The starting design is an antibody Fv directed at the UPF0102 protein AB57_1130 of Acinetobacter baumannii. Its light chain lies against a helix and the adjoining strand of the target, while its heavy chain follows that strand and reaches a second helix. Every structure and outcome described here is a computed view of the interface, and none is a laboratory measurement.

The target sequence, possibly one domain of the protein, is: MLVAQQLGQWAEQTALKLLKEQNYEWVASNYHSRRGEVDLIVKRGNELIFVEVKARGQGNYGQACEMVTLSKQKKIIKTAMRFLQRYPSYQDFYCRFDVICFDFPQKIAKTVQQDFSKFHYDLQWIENAFTLD

The starting design is: VH: DVQLQESGPSLVKPSQTLSLTCSVTGDSKDIIAWSWIRKFPGNRLEYMGFVQDTGTTFYNPSLKSRISITRDTSKNQYYLDLNSVTTEDTATYYCANGNLDYWGQGTLVTVSA VL: DIVLTQSPATLSVTPGNSVSLSCRASQSVSKSLHWYQQKSHESPRLLIKYASTRLSGIPSRFSGSGSGTDFTLSINSVETEDFGMYFCQQSFSRNWTFGGGTKLEIK

Predicted complex (target, then binder):
């Protein structure tokens, strides 16, 4: 398994744990359609959250986690709308789009170690990172 | 309400593939993921994995080289395949939804020569 | 994997008395801990989700408490229909795990 793929899997699992610590319940992972994909879907009470998870190393450390591009936002929104068509009881939920970003200051080179939690990283959780309107 | 029913063989020989079907009836419109769980003699429960309607899966790492969980959306059926079984795979097998709110009745599978 | 240790393994009680069942996690599972009842020849039944939220239709004599690593299922005034196995289960980490169970039996 490639290091980049391992980092992405770790970031997604870690983001889900952070969300569960805030009493969010897991709904779906890697929900995709022909138009795009959403990394995590979670709920709490009457809130439904579509989450984009990002993990990056080197080059951008210390900067704010970059905004999701307008093109990516459109893909996420289209996938969220297909989710709501497929599972209509969620249509009454208050929906939002969040970004959770893990920013590693050191190079994530080829390493045999698979526990990224032992590296220093900065975490940013951006609620309502973009909206439908 | 949702009803789940497991079906498949009750006896499987060692080294063969154990194949089970979960048939779902009733109102399943809000159920996104489907799980398999097994209970060994002695009351130990083991979570085996899930499949989502889009095909995304998670498998228990202890089973990952042997397990496959798939779905046929047109039939509202979910499938468990467990390869290369041994007598240690003798258990009662349950299907359930992703949150484990709804469980099937369970089916005992014995692995014996 | 997160190990869930349930104690006691067997609990004998006279109907009408109250009991507490323990579940201890090897690391924090926050509130992502759930309780199931399984009677003989039946499938498991979810009683309490997220440590303390009782499902609709579950009698009020069942209650759950705890967070992190230590969790308790309490049954006030045990009734004869309550005898059977009780399991805890964590959904915090993707490799979900169950406890070994507590058998509640008539004294």
């Amino acid at each position: 398994m490639l290091v980049a793929q391992q980092l992405g899997q770790w970031a997604e699992q870690t983001a889900l744990k952070l969300l569960k610590e805030q009493n969010y319940e897991w709904v779906a992972s890697n929900y995709h359609s022909r138009r795009g994909e959403v990394d995590l879907i979670v709920k709490r009470g009457n809130e439904l959250i579509f989450v984009e998870v990002k993990a990056r190393g080197q080059g951008n450390y210390g900067q704010a986690c970059e905004m999701v591009t307008l093109s990516k936002q459109k893909k996420i929104i289209k996938t969220a709308m297909r989710f709501l068509q497929r599972y209509p009881s969620y249509q009454d939920f208050y929906c939002r789009f969040d970004v959770i970003c893990f920013d590693f200051p050191q190079k994530i080179a080829k390493t045999v170690q698979q526990d990224f939690s032992k590296f220093h990283y900065d975490l940013q959780w951006i609620e309502n990172a973009f909206t439908l309107d | 309400d949702v009803q789940l029913q497991e079906s498949g063989p009750s006896l499987v020989k060692p080294s063969q593939t154990l194949s089970l079907t979960c048939s779902v009836t009733g109102d399943s419109k809000d159920i996104i993921a489907w799980s398999w769980i097994r209970k060994f003699p002695g009351n130990r429960l083991e979570y085996m994995g899930f499949v989502q309607d889009t095909g995304t899966t998670f498998y228990n790492p202890s089973l990952k080289s042997r397990i496959s969980i798939t779905r046929d959306t047109s039939k509202n059926q979910y499938y468990l395949d467990l390869n290369s079984v041994t007598t240690e795979d003798t258990a009662t097998y349950y299907c359930a939804n992703g949150n484990l709110d709804y469980w099937g009745q369970g089916t005992l599978v014995t692995v014996s020569a | 994997d997160i190990v869930l240790t349930q104690s006691p393994a067997t609990l004998s009680v006279t109907p009408g008395n109250s009991v507490s069942l323990s579940c201890r996690a090897s690391q924090s599972v926050s509130k992502s801990l759930h309780w199931y009842q399984q009677k003989s020849h039946e499938s498991p039944r979810l009683l309490i989700k997220y440590a303390s939220t009782r499902l609709s239709g579950i009698p009020s004599r069942f209650s759950g408490s705890g967070s992190g690593t230590d969790f308790t299922l309490s049954i006030n005034s045990v009734e004869t229909e309550d005898f059977g196995m009780y399991f805890c289960q964590q959904s915090f980490s993707r490799n979900w795990t169950f406890g070994g169970g507590t058998k509640l039996e008539i004294k």

Binder residues are labelled heavy or light, and all others belong to the target. Numbering runs sequentially along each chain rather than by an antibody convention.

The light chain meets Lys17, Lys20 and Glu21 of the first helix, along with Glu25 on the strand. Heavy Phe50 and light Trp96 both rest against Trp26, and heavy CDR-H2 continues along Ala28 to Tyr31. Around the second helix, heavy Ile32 lies against Phe83 and Tyr87, and heavy Asp53 forms a salt bridge with Arg86. Each round makes one change to the reference, meaning the best design so far.

The first round makes light Phe92Lys in CDR-L3, where the original ring lies across Lys17, Lys20 and Glu21. With the lysine in place, predicted binding falls sharply, and no reliable bound arrangement emerges. Although lysine could pair with Glu21, it brings positive charge near the target's lysines and probably covers their hydrocarbon stems less well than a flat ring.

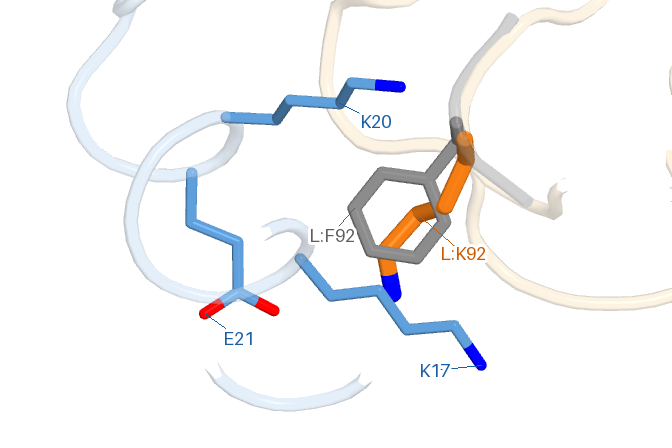
Light Phe92Lys laid onto the reference pose, with the old side chain in gray, the new one in orange and target Lys17, Lys20 and Glu21 in blue. Here and below, any dashes link polar atoms that lie close in one sampled model; some don't hold up in repeat predictions, and the text doesn't count them.

Light Tyr50Trp alters a CDR-L2 residue that rests against Glu25. With this change, modelled binding weakens, and the placement of the Fv becomes uncertain. Tryptophan remains aromatic, but its broad, rigid double ring may be hard to accommodate beside the strand.

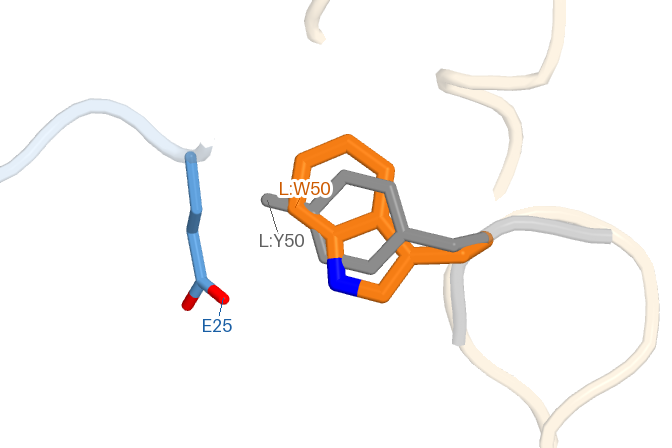
Light Tyr50Trp beside target Glu25.

Light Ser32His, in CDR-L1, replaces a residue that only grazes Lys20. Provided the histidine is present, the binder's hold on the target is expected to loosen greatly. The complex is too uncertain for new contacts to be assigned. A residue with little direct contact can still have little room, and the ring plausibly crowds the approach to the helix.

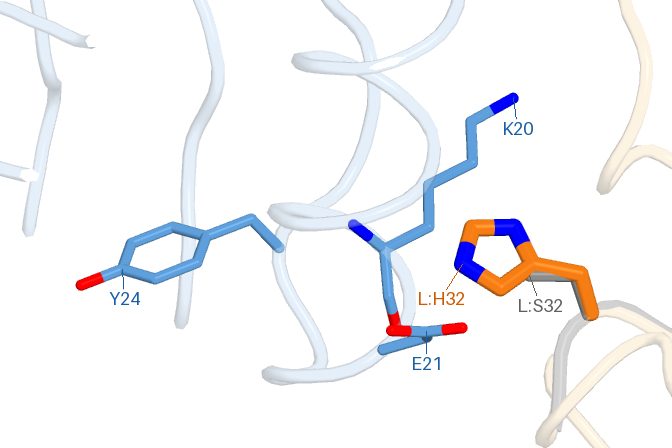
Light Ser32His laid onto the reference pose, with target Lys20, Glu21 and Tyr24.

Light Ser91Arg changes a CDR-L3 residue whose backbone hydrogen-bonds to Lys20. In summary, the prediction is a major setback, with no dependable binding geometry. Arginine could in principle make the same backbone bond, so its long, charged side chain may instead disturb the loop that presents it.

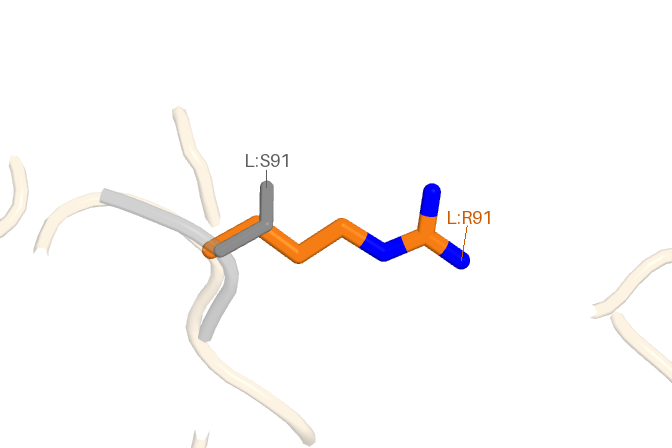
Light Ser91Arg laid onto the reference pose, with no target residue near enough to be drawn.

Light Phe92Tyr adds a hydroxyl to the ring covering Lys17, Lys20 and Glu21. With tyrosine in place, computed binding drops steeply, and the Fv is no longer placed with confidence. Aromatic character alone is evidently insufficient. The hydroxyl may lack space or a bonding partner, though the contacts do not establish why so small a change costs so much.

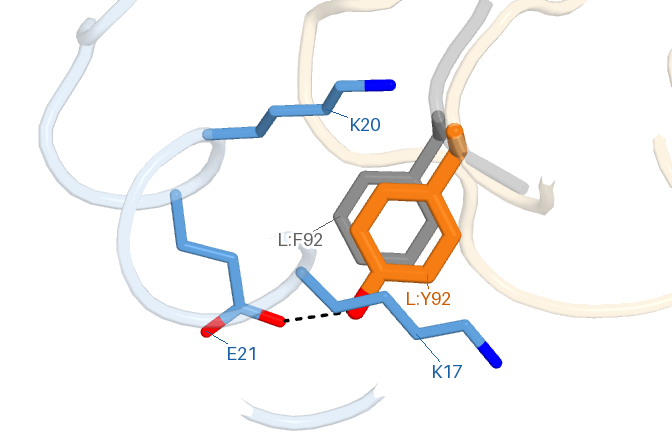
Light Phe92Tyr beside target Lys17, Lys20 and Glu21.

Light Phe92Pro exchanges the same helix-facing ring for a compact one joined to the backbone. With proline, predicted binding weakens greatly, and the bound arrangement is unresolved. Proline probably cannot span the same surface, and it may also reshape the loop next to light Ser91.

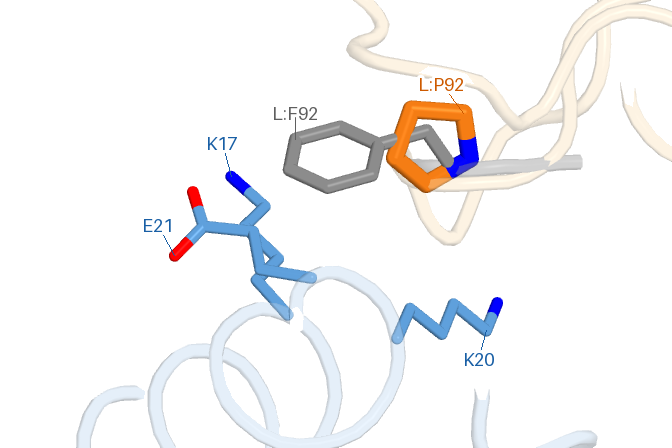
Light Phe92Pro laid onto the reference pose, with target Lys17, Lys20 and Glu21.

Light Phe92Gln puts a neutral amide where the ring meets those charged helix residues. Provided glutamine is present, the modelled hold loosens markedly, again without a trustworthy complex. Since charged, polar, cyclic and even closely related aromatic replacements all fare poorly, the site seems to favor the particular shape and nonpolar surface of phenylalanine. The starting design remains the reference.

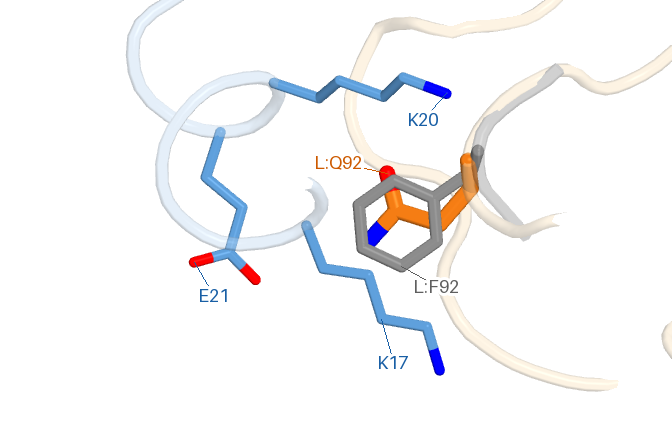
Light Phe92Gln laid onto the reference pose, with target Lys17, Lys20 and Glu21.

Heavy Asn99Glu lies in CDR-H3, where the asparagine makes only glancing contact with Trp26. The predicted result is an improvement. The glutamate forms a salt bridge with Lys43, on a strand of the target. Its added length and negative charge probably turn a marginal position into a useful one, and the change is carried forward in the new reference.

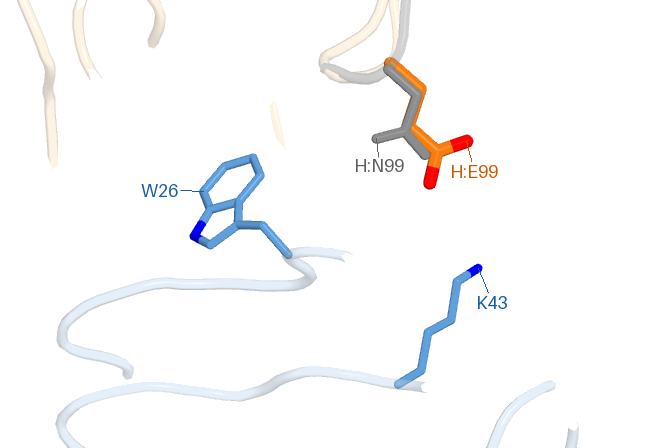
Heavy Asn99Glu with target Trp26 and Lys43.

Heavy Phe50Met replaces the CDR-H2 ring that lies against Trp26. With methionine in place, predicted binding stays about level. The new side chain also rests on Trp26, suggesting that this contact needs nonpolar bulk more than ring stacking. The reference keeps its phenylalanine.

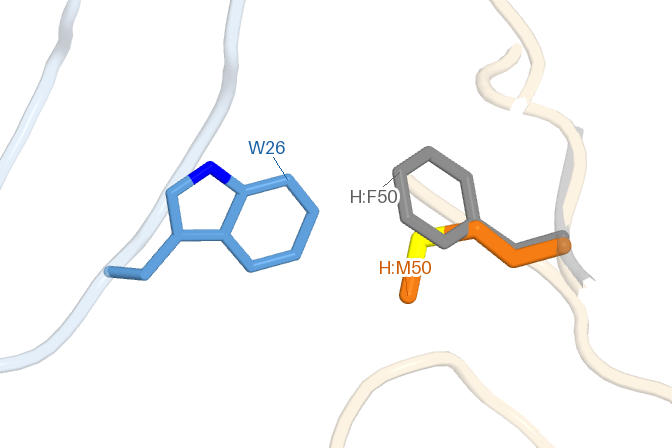
Heavy Phe50Met beside target Trp26.

Light Tyr50Leu removes the aromatic ring next to Glu25. With leucine, computed binding holds roughly steady. Leucine maintains the contact with Glu25, while elsewhere heavy Asp30 settles against Ser89 and heavy Glu99 lies near the like-charged Glu25. Neither the ring nor its hydroxyl appears essential, but the change brings no clear advantage and is not kept.

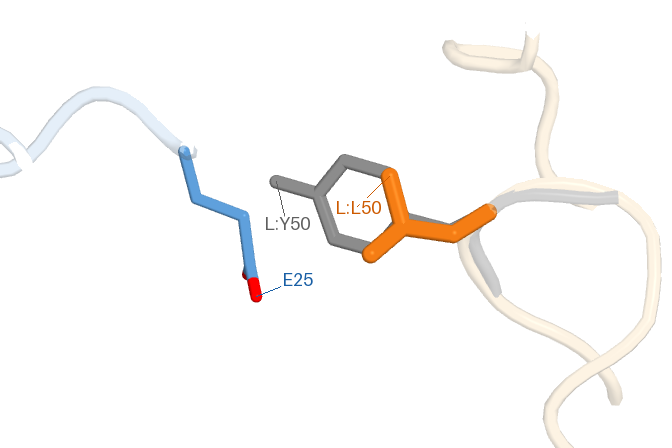
Light Tyr50Leu beside target Glu25.

Light Ser30Arg changes a small CDR-L1 residue that sits against Glu21. Provided arginine is present, the hold on the target is predicted to loosen severely, and no convincing bound geometry remains. A salt bridge with Glu21 might seem available, but there may be too little space for a long side chain this close to the helix.

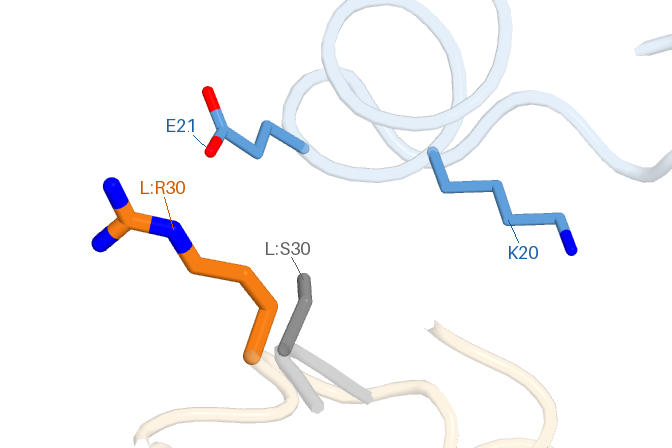
Light Ser30Arg with target Lys20 and Glu21.

Heavy Lys29Tyr alters a CDR-H1 residue that hydrogen-bonds to Arg86 through its backbone. In summary, the change is predicted to be about neutral. The tyrosine only brushes Arg86 and Tyr87, the hydrogen bond is no longer seen, and heavy Asp30 lies against Ser89. That bond may contribute little, or the other contacts may offset its loss. The reference is unchanged.

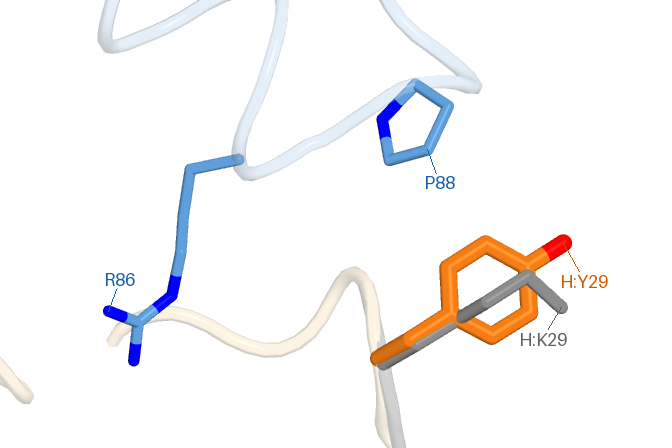
Heavy Lys29Tyr with target Arg86 and Pro88.

Light Ser93Asp, in CDR-L3, replaces a residue at the fringe of Lys17. With aspartate in place, predicted binding rises. Its contact with Lys17 is just as faint, so direct contacts do not explain the gain. A negative charge near the helix lysines may offer longer-range attraction, or the aspartate may steady the loop. The change joins heavy Asn99Glu in the reference.

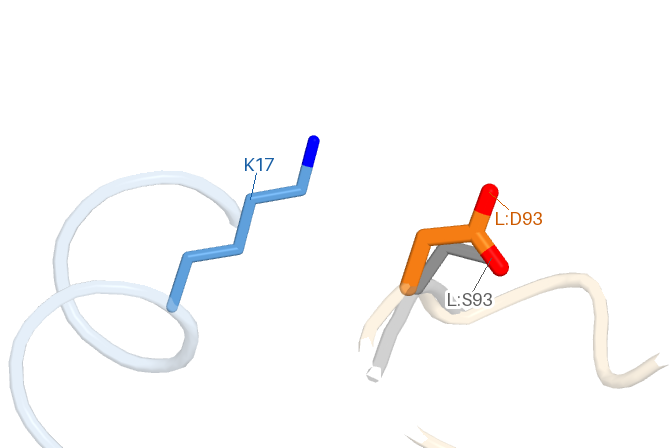
Light Ser93Asp near target Lys17.

Light Tyr50Arg brings positive charge to the position where tyrosine leans on Glu25. With arginine, modelled binding is essentially steady. The side chain lies along Glu25 and adds a salt bridge to it, whose benefit may be cancelled by the cost of displacing water from both charges. Like leucine, arginine is more flexible than tryptophan, which may be why it is tolerated. The tyrosine stays.

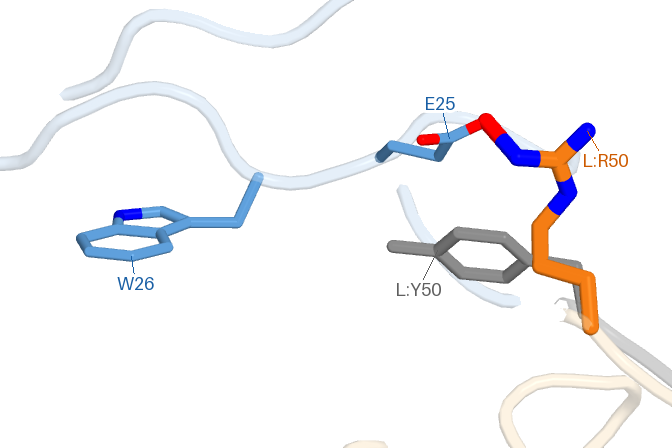
Light Tyr50Arg with target Glu25 and Trp26.

Heavy Lys29Val shortens the residue whose backbone bonds to Arg86. Provided valine is present, the binder is expected to hold the target about as firmly as before. The backbone bond persists, and in the other chain light Ser30 gains a hydrogen bond to the backbone of Lys20 while light Arg94 meets Gln13. As with tyrosine, the identity of this side chain seems to matter little, and the change is not adopted.

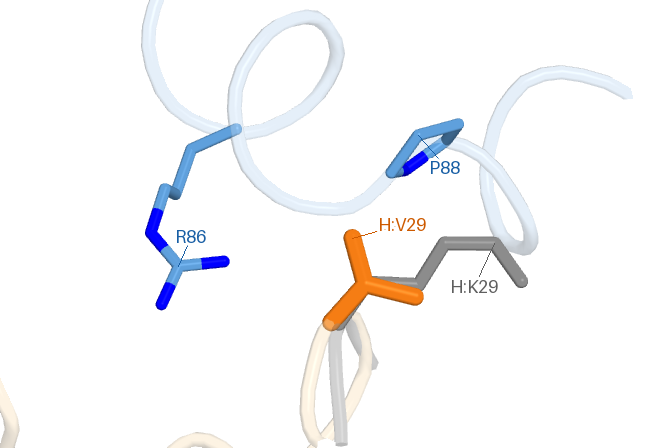
Heavy Lys29Val with target Arg86 and Pro88.

Light Ser30Glu introduces an acid where serine touches Glu21. The prediction amounts to a large setback. The glutamate still lies against Glu21, placing like charges together. Repulsion probably contributes, but because arginine also fares badly, a need for a small side chain is the simpler explanation for both results.

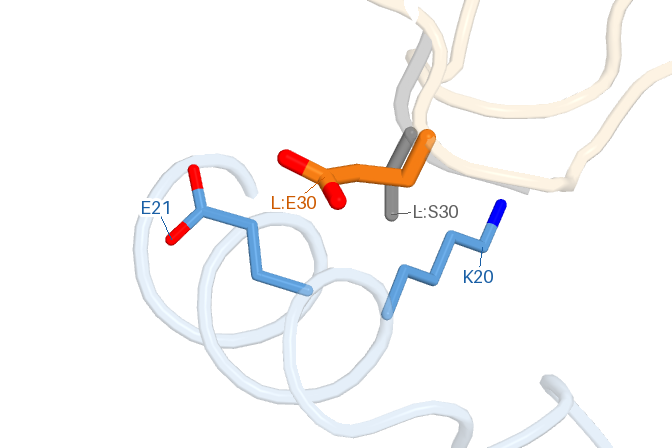
Light Ser30Glu with target Lys20 and Glu21.

Heavy Asp30Ile replaces a CDR-H1 residue that hydrogen-bonds to Ser89. With isoleucine in place, computed binding remains about level. The new residue makes no persistent contact with the target, which suggests that the lost bond is peripheral and worth little in competition with water. The aspartate is retained.

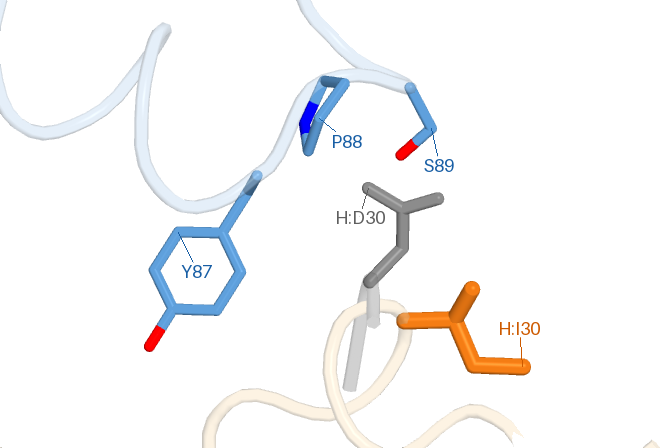
Heavy Asp30Ile with target Tyr87, Pro88 and Ser89.

The best design overall carries heavy Asn99Glu and light Ser93Asp. It is predicted to bind far better than the starting design, and its interface is modelled with confidence.

Its sequence is: VH: DVQLQESGPSLVKPSQTLSLTCSVTGDSKDIIAWSWIRKFPGNRLEYMGFVQDTGTTFYNPSLKSRISITRDTSKNQYYLDLNSVTTEDTATYYCANGELDYWGQGTLVTVSA VL: DIVLTQSPATLSVTPGNSVSLSCRASQSVSKSLHWYQQKSHESPRLLIKYASTRLSGIPSRFSGSGSGTDFTLSINSVETEDFGMYFCQQSFDRNWTFGGGTKLEIK

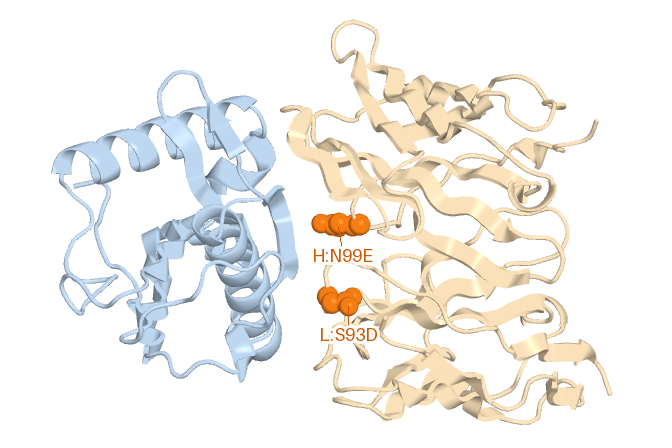
The final complex, with the target in pale blue, the binder in pale orange and the side chains that differ from the start as orange spheres.

The predictions favor a closely fitted light-chain surface against the helix bearing Lys17, Lys20 and Glu21. This means phenylalanine at light 92 and small serines at light 30, 32 and 91, with larger side chains best avoided there even when their charge looks complementary. They also favor acidic residues near the target's lysines: glutamate at heavy 99 to pair with Lys43, despite the proximity of Glu25, and aspartate at light 93 near Lys17.

The strand is more accommodating in the models. Trp26 accepts phenylalanine or methionine at heavy 50, and Glu25 accepts tyrosine, leucine or arginine at light 50, although tryptophan is disfavored. Heavy 29 and 30 tolerate the replacements tried without gaining from them. The final interface also includes heavy Ile32 against Phe83 and Tyr87, heavy Asp53 paired with Arg86, and heavy Gln52, heavy Thr54, heavy Thr56 and light Arg94 along Ala28 to Tyr31, though their individual importance is untested. Overall, the predictions favor preserving the fit at the first helix and adding negative charge where a target lysine is nearby and space allows.